# Designing a Minibinder for an Actinomycete Macro Domain

The site on this macro domain-containing protein from Actinomycetes posed a mixed chemical problem. A helical face bearing both acidic and basic residues lay beside loops containing valine, glycine and tryptophan, so a binder had to cover nonpolar surface while accommodating charges and exposed backbone. All structures and binding changes described here were computational predictions, not observations.

Target sequence: MITETTGDLLRDDAQALVNTVNTVGVMGRGIARQFKREFPDVFTAYAEACADGRVQPGHILPVRLGDGDRWVLNFPTKRHWRQRSRLDDVEAGLDDLARILVRLDIRSVAVPPLGCGNGGLDWSQVRPLIFEKLGGLETDIRLYGPG

Starting 94-residue binder: DEEAKELVNKAKEIYLAVKNGEITSSEEANSKAKEVIKLALESGNVSEQHAMVIVAFIYFGFPDFGFTLDQELIDLIKKFLDQPDIDYEEFVSQ

Predicted structure:
């Protein structure tokens, strides 16, 4: 079930928090910068994955928080920190996100407005895609709009 | 390639040492980072991807813990990023 909400995504108590990232290893702007400050261990895992070529469009990089059952799900929405987001990359990433939510038995997830901030995608195009790809899941999806 | 991976790991280790309170002064953090950047310059063949990650641990990493980068380190980073033709001003504006 998708519930649209507002506020600070990083304060959400969901089992998983979705972070938006590029593929080059920089969490310098937008919500990714906040994730780096809040979760330095997520940043190190992401940066190493980028150096190894393991962060690619359409592929979520899950990082477990500590030894518990909480996650940060790094969602590549930009191929380079300078480039704008591509809708087909968001679509492919949503397909992988849906698979990961089932595979990891994630019961609740906070989702940002994928690609709409510094990525420049139109929320009117991204929102329906999120509902299409995630709306059939039993997962409690807390969708944060662009504000 | 293997040399570049080792340099990425060295940058990560400095970042983790800063994060974990094992390095407690900006002066020490800058000294260790300069050593890594100098080794990277001497290698002469660090890919764009590895260079960005090395600098991400330092330039974007240290300030999260209240550490500043001194001018010598900044100058070394500028020189290092020129090797894979990365525009320093554009990169650091992120």
């Amino acid at each position: 079930m998708i519930t649209e909400t507002t506020g600070d995504l990083l304060r959400d108590d969901a089992q998983a928090l979705v972070n938006t990232v590029n593929t080059v290893g920089v969490m310098g702007r937008g919500i990714a910068r906040q994730f780096k400050r809040e979760f330095p261990d997520v940043f190190t895992a992401y940066a190493e994955a980028c150096a190894d070529g393991r962060v690619q469009p359409g592929h979520i990089l899950p990082v477990r928080l500590g030894d518990g059952d909480r996650w940060v799900l790094n969602f590549p929405t930009k191929r380079h920190w300078r480039q704008r987001s591509r809708l087909d990359d968001v679509e492919a990433g949503l397909d992988d996100l849906a698979r990961i939510l089932v595979r990891l038995d994630i019961r609740s997830v906070a989702v940002p407005p994928l690609g709409c901030g510094n990525g420049g995608l139109d929320w009117s195009q991204v929102r329906p895609l999120i509902f299409e790809k995630l709306g059939g899941l039993e997962t409690d999806i807390r969708l944060y709009g662009p504000g | 390639d293997e040399e570049a991976k080792e340099l990425v790991n060295k940058a990560k280790e400095i970042y983790l040492a800063v994060k974990n309170g094992e390095i407690t002064s900006s002066e020490e953090a800058n000294s260790k980072a300069k050593e890594v950047i100098k080794l990277a310059l001497e290698s002469g063949n660090v890919s764009e991807q590895h260079a960005m990650v090395i600098v991400a641990f330092i330039y974007f990493g240290f300030p999260d813990f209240g550490f500043t980068l001194d001018q010598e380190l900044i100058d070394l980073i500028k020189k290092f990023l020129d090797q894979p033709d990365i525009d320093y001003e554009e990169f650091v504006s992120q």

Each variant was built on, and compared with, the best design so far, called the baseline. All mutations were in the binder.

## Helix 3 and neighbouring contacts

Given A to I at position 56 and E to N at position 90, predicted binding dropped sharply, and no reliable complex could be modelled. Binder A56, in helix 3, had grazed target G25, V26 and F43, while E90, in helix 5, had lain against target W81 and formed a salt bridge with R82. Isoleucine may have crowded a tight space, and asparagine could not supply the charge, but the two effects could not be separated.

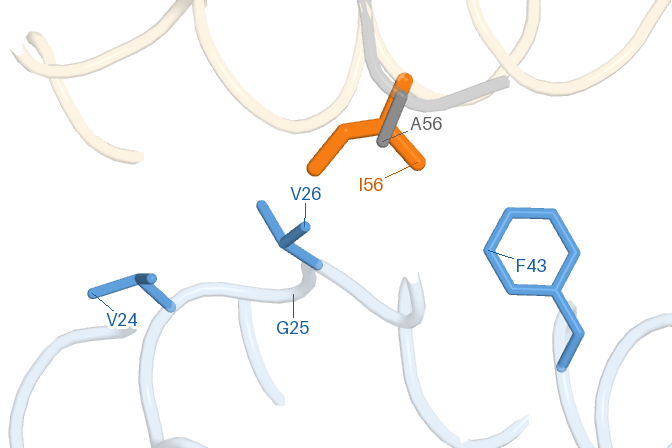
A to I at position 56 near target V24, G25, V26 and F43, with the old side chain gray, the new one orange and target residues blue. These views use one predicted model apiece and draw its polar contacts as dashes; the text counts only contacts that most of the models share.

Carrying F to Y at position 60, the modelled complex appeared about as stable as the baseline. Tyrosine preserved the contact with target V26 and the backbone hydrogen bond to K36, and also reached G28, while binder E90 lost touch with target W81. The hydroxyl seemed tolerable but brought no clear benefit, so phenylalanine stayed.

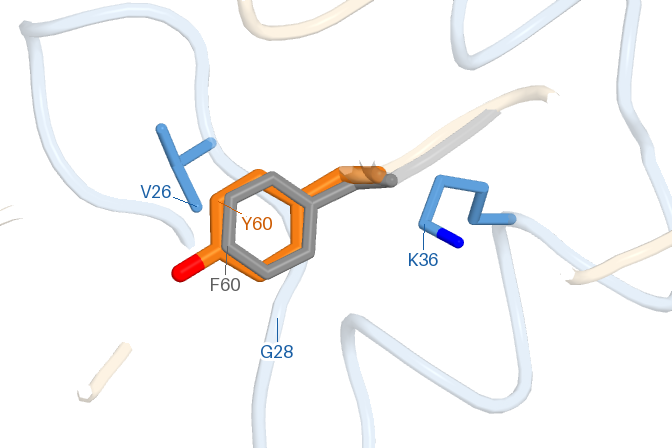
F to Y at position 60, with target V26, G28 and K36.

The variant with F to L at position 57 was predicted to come out far behind the baseline. The phenylalanine had spanned F43, T44 and A47 on the target's helical face, whereas leucine missed T44. New contacts from binder V8 and K12 did not compensate, suggesting that this patch needed the breadth of an aromatic ring.

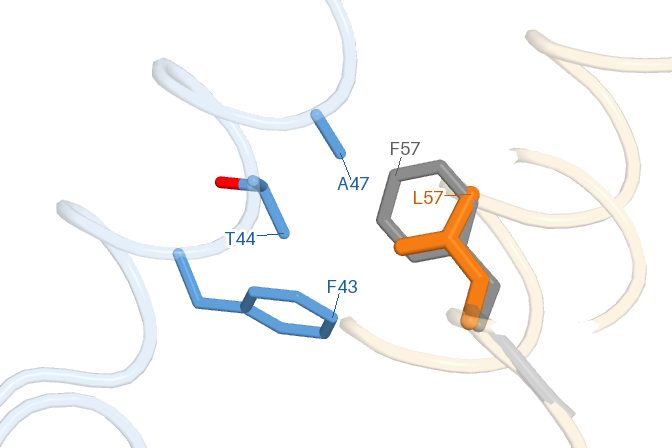
F to L at position 57, with target F43, T44 and A47.

Once H to V at position 50 was introduced, the design became a weaker binder in the prediction. Histidine had rested on target A51 and hydrogen-bonded to its backbone. Valine, shorter and without a polar side chain, only brushed it, and binder Q94 also lost its backbone hydrogen bond to target R29. These losses plausibly explained the decline.

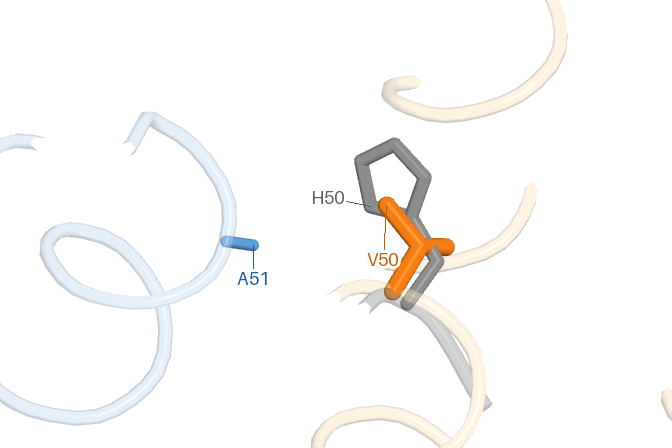
H to V at position 50, beside target A51.

## The loops and the C-terminal contact surface

With D to G at position 1 and S to P at position 47, binding was expected to improve, and both mutations entered the baseline. Neither loop position held a steady target contact before or after. Elsewhere, binder V8 gained target A51 and V53 gained C50, while binder Y15, L16 and Q49 lost contacts with target P40, T44 and V24, respectively. Proline may have stiffened the approach to helix 3, but the contacts offered no clear explanation, and neither mutation was tested alone.

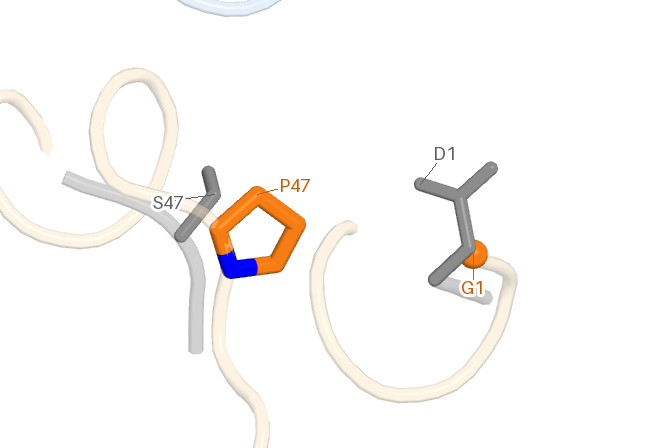
D to G at position 1 and S to P at position 47, with no target residue near enough to be drawn.

The next mutation, F to Y at position 91, hurt predicted binding. Both rings lay against target V26 and W81 from helix 5, so the contacts did not account for the difference. Possibly the hydroxyl was costly to bury among these nonpolar groups.

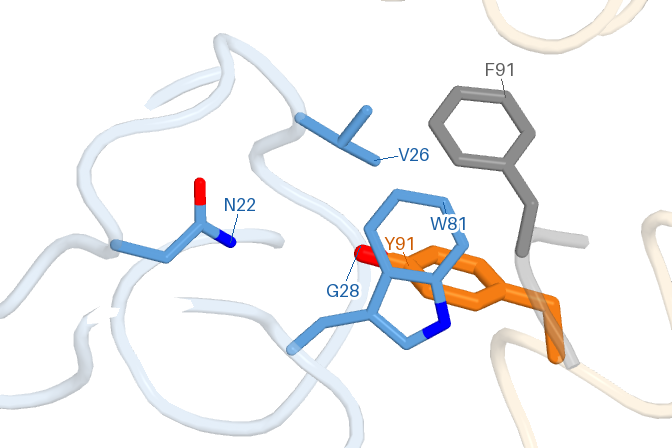
F to Y at position 91, with target N22, V26, G28 and W81 and the old binder laid onto the new pose.

Given D to S at position 64 and F to E at position 91, computed binding fell steeply, leaving no credible bound arrangement. Binder D64 had formed salt bridges with target K36 and R37, which serine could not replace. Glutamate put a charge where a ring had covered target V26 and W81. Either change could have been responsible.

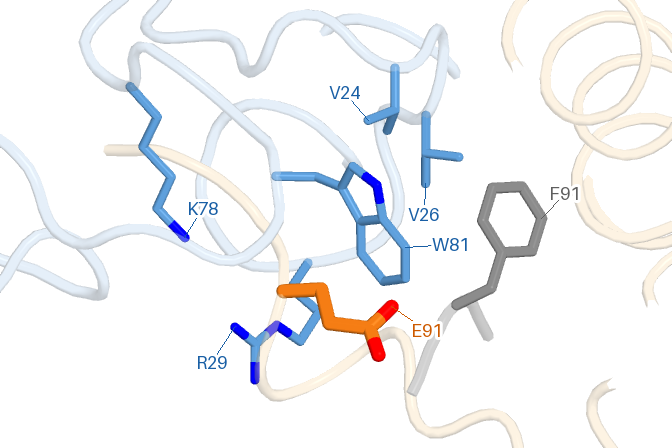
F to E at position 91, with target V24, V26, R29, K78 and W81 and the variant laid onto the earlier design's pose.

Carrying Q to N at position 94, the modelled complex appeared much less stable than the baseline. The terminal glutamine had leaned on target V26 and W81, whereas asparagine only skimmed R29, and binder S93 lost its backbone hydrogen bond to R29. Removing one methylene apparently cost the tail its hold on these loops.

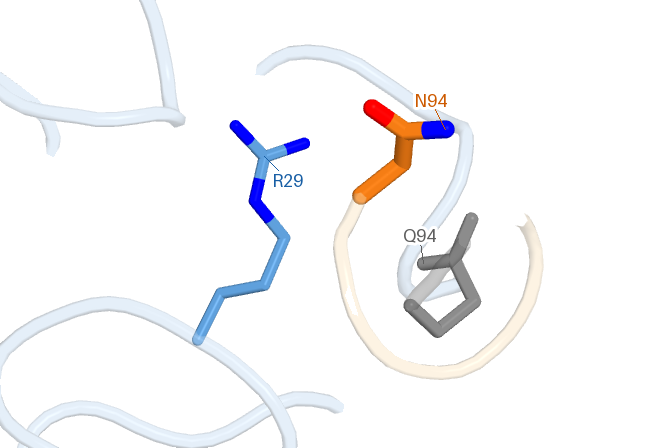
Q to N at position 94, with target R29 and the old binder laid onto the new pose.

## The start of helix 3 and its surroundings

The variant with V to L at position 53 and D to L at position 87 was predicted to trail the baseline by a wide margin, and could not be placed reliably on the target. Binder V53 had fitted against target A47, C50 and A51, and D87, in a loop, had lightly touched R82. Crowding at position 53 or loss of an acid near the arginine could have contributed.

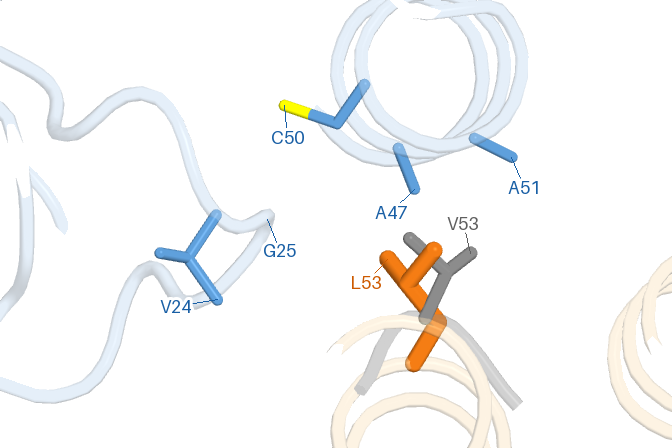
V to L at position 53, with target V24, G25, A47, C50 and A51.

Once M to F at position 52 and V to L at position 53 were introduced, the design became a far weaker binder by prediction. Position 52 still met target V24 and W81, and L53 added G25 to the valine's contacts. Binder L16 and Q49 regained contacts, but V8 lost target A51, and both F60 and F91 lost V26. The larger pair may have pushed the surfaces out of register. Both variants containing L53 had fared badly, although neither isolated it.

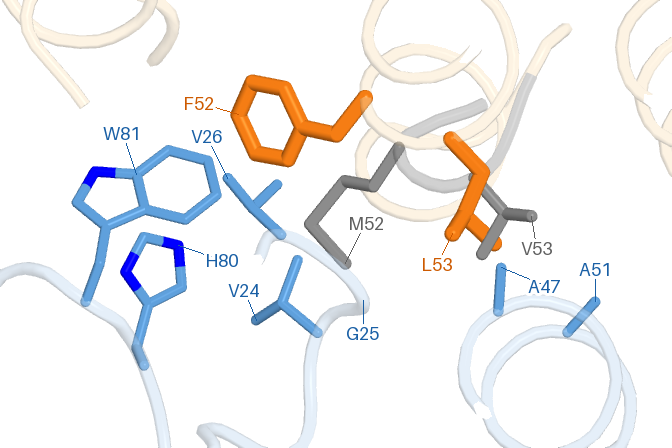
M to F at position 52 and V to L at position 53, with target V24, G25, V26, A47, A51, H80 and W81.

With K to F at position 12 and M to P at position 52, binding was expected to weaken greatly, and no dependable complex emerged. Phenylalanine removed the charge that had paired binder helix 1 with target E48. Proline, replacing a methionine that had touched target V24 and W81, lacked a backbone NH and may have distorted helix 3. Their separate contributions remained unknown.

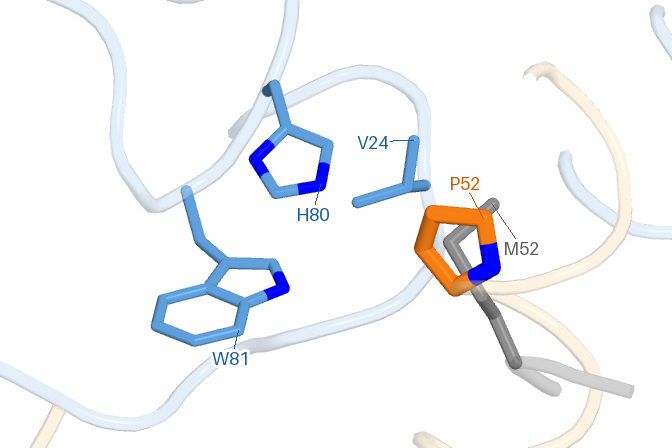
M to P at position 52, with target V24, H80 and W81.

The pairing of E to A at position 48 and I to L at position 86 hurt predicted binding severely. Binder E48 had just reached target H80 and W81, and I86 had grazed W81, but neither replacement kept a steady contact. Such faint contacts hardly explained so large a loss, which might instead have involved the binder's own packing.

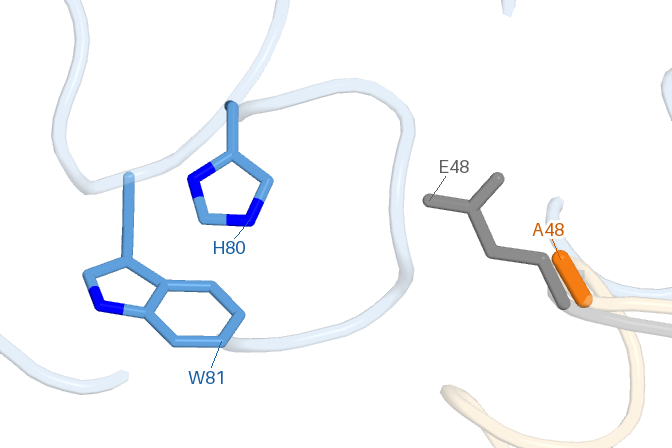
E to A at position 48, with target H80 and W81.

Given M to I at position 52, predicted binding rose, and the variant became the baseline. Isoleucine touched the same target residues, V24 and W81. Binder L16 regained target T44, while V53 lost C50 and F91 lost V26. The contacts alone did not explain the gain, but a compact, less flexible side chain may have fitted better, without phenylalanine's bulk or proline's backbone constraint.

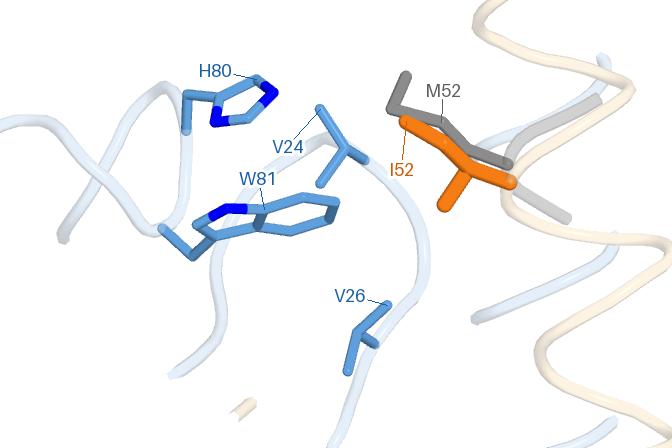
M to I at position 52, with target V24, V26, H80 and W81.

## Helix 1 and the target's helical face

Carrying K to N at position 19 and F to L at position 65, the modelled complex appeared less stable than the baseline. Binder N19 still touched target P40 but lacked the lysine's salt bridge to D41, and L65 lost the ring's contact with P40. Backbone hydrogen bonds from binder F60 and Q94 also disappeared, despite new contacts from K12 and Y15. Lost charge and lost reach were both plausible causes.

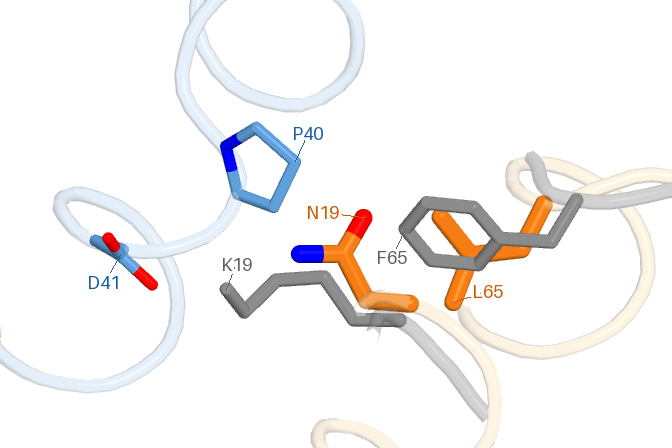
K to N at position 19 and F to L at position 65, with target P40 and D41.

The variant with L to I at position 16 was predicted to come out ahead of the baseline, and was kept. Both isomers lay against target T44, but binder K12 now touched that threonine while Y15 no longer did. Branching nearer the backbone may have improved the local fit, though the contacts left the reason uncertain.

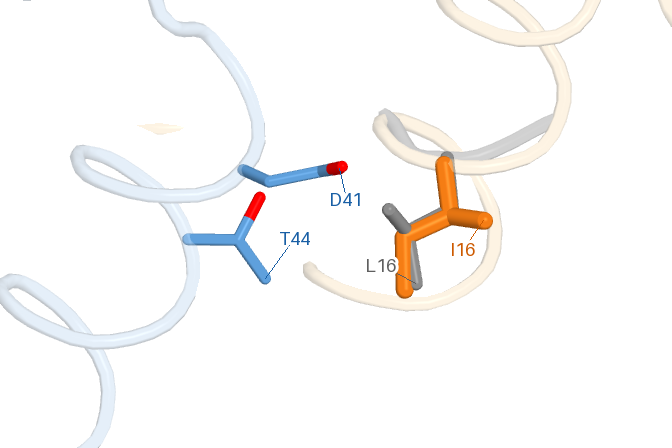
L to I at position 16, with target D41 and T44.

## What the target asked of a binder

The best design combined G1, I16, P47 and I52. It was predicted to bind far better than the starting design, with a confidently modelled interface.

Final sequence: GEEAKELVNKAKEIYIAVKNGEITSSEEANSKAKEVIKLALESGNVPEQHAIVIVAFIYFGFPDFGFTLDQELIDLIKKFLDQPDIDYEEFVSQ

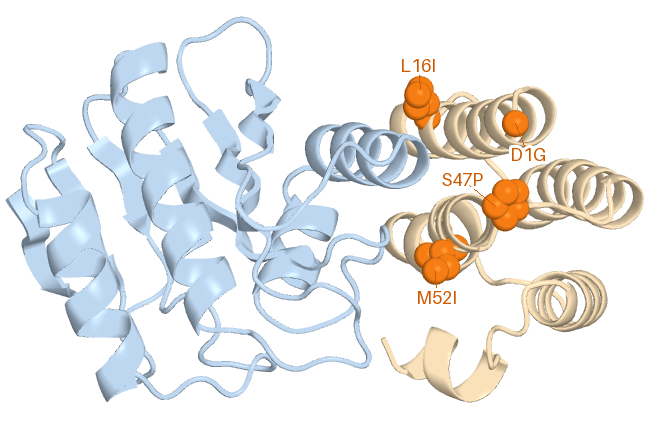
The final complex, with the target pale blue, the binder pale orange and side chains differing from the start as orange spheres.

The predictions favored closely fitted nonpolar side chains: phenylalanine at binder position 57 over target F43, T44 and A47, phenylalanine at 91 against V26 and W81, and isoleucines at 52 and 16 against V24 and T44, respectively. Position 60 accepted phenylalanine or tyrosine. Glutamine at 94 was preferred to asparagine, and histidine at 50 to valine, although H50 made no steady target contact in the final model.

Around this core, binder K12 and K19 paired with target E48 and D41, binder D64 with target K36 and R37, and binder E90 with target R82. The predictions favored retaining these charges, along with binder E48, F65, I86 and D87, though all were changed only in paired mutations. The same caveat applied to keeping positions 53 and 56 small and to including G1 and P47. The modelled outcomes argued against shortening side chains at 57 or 94, adding polarity at 91, and introducing extra bulk or proline at 52.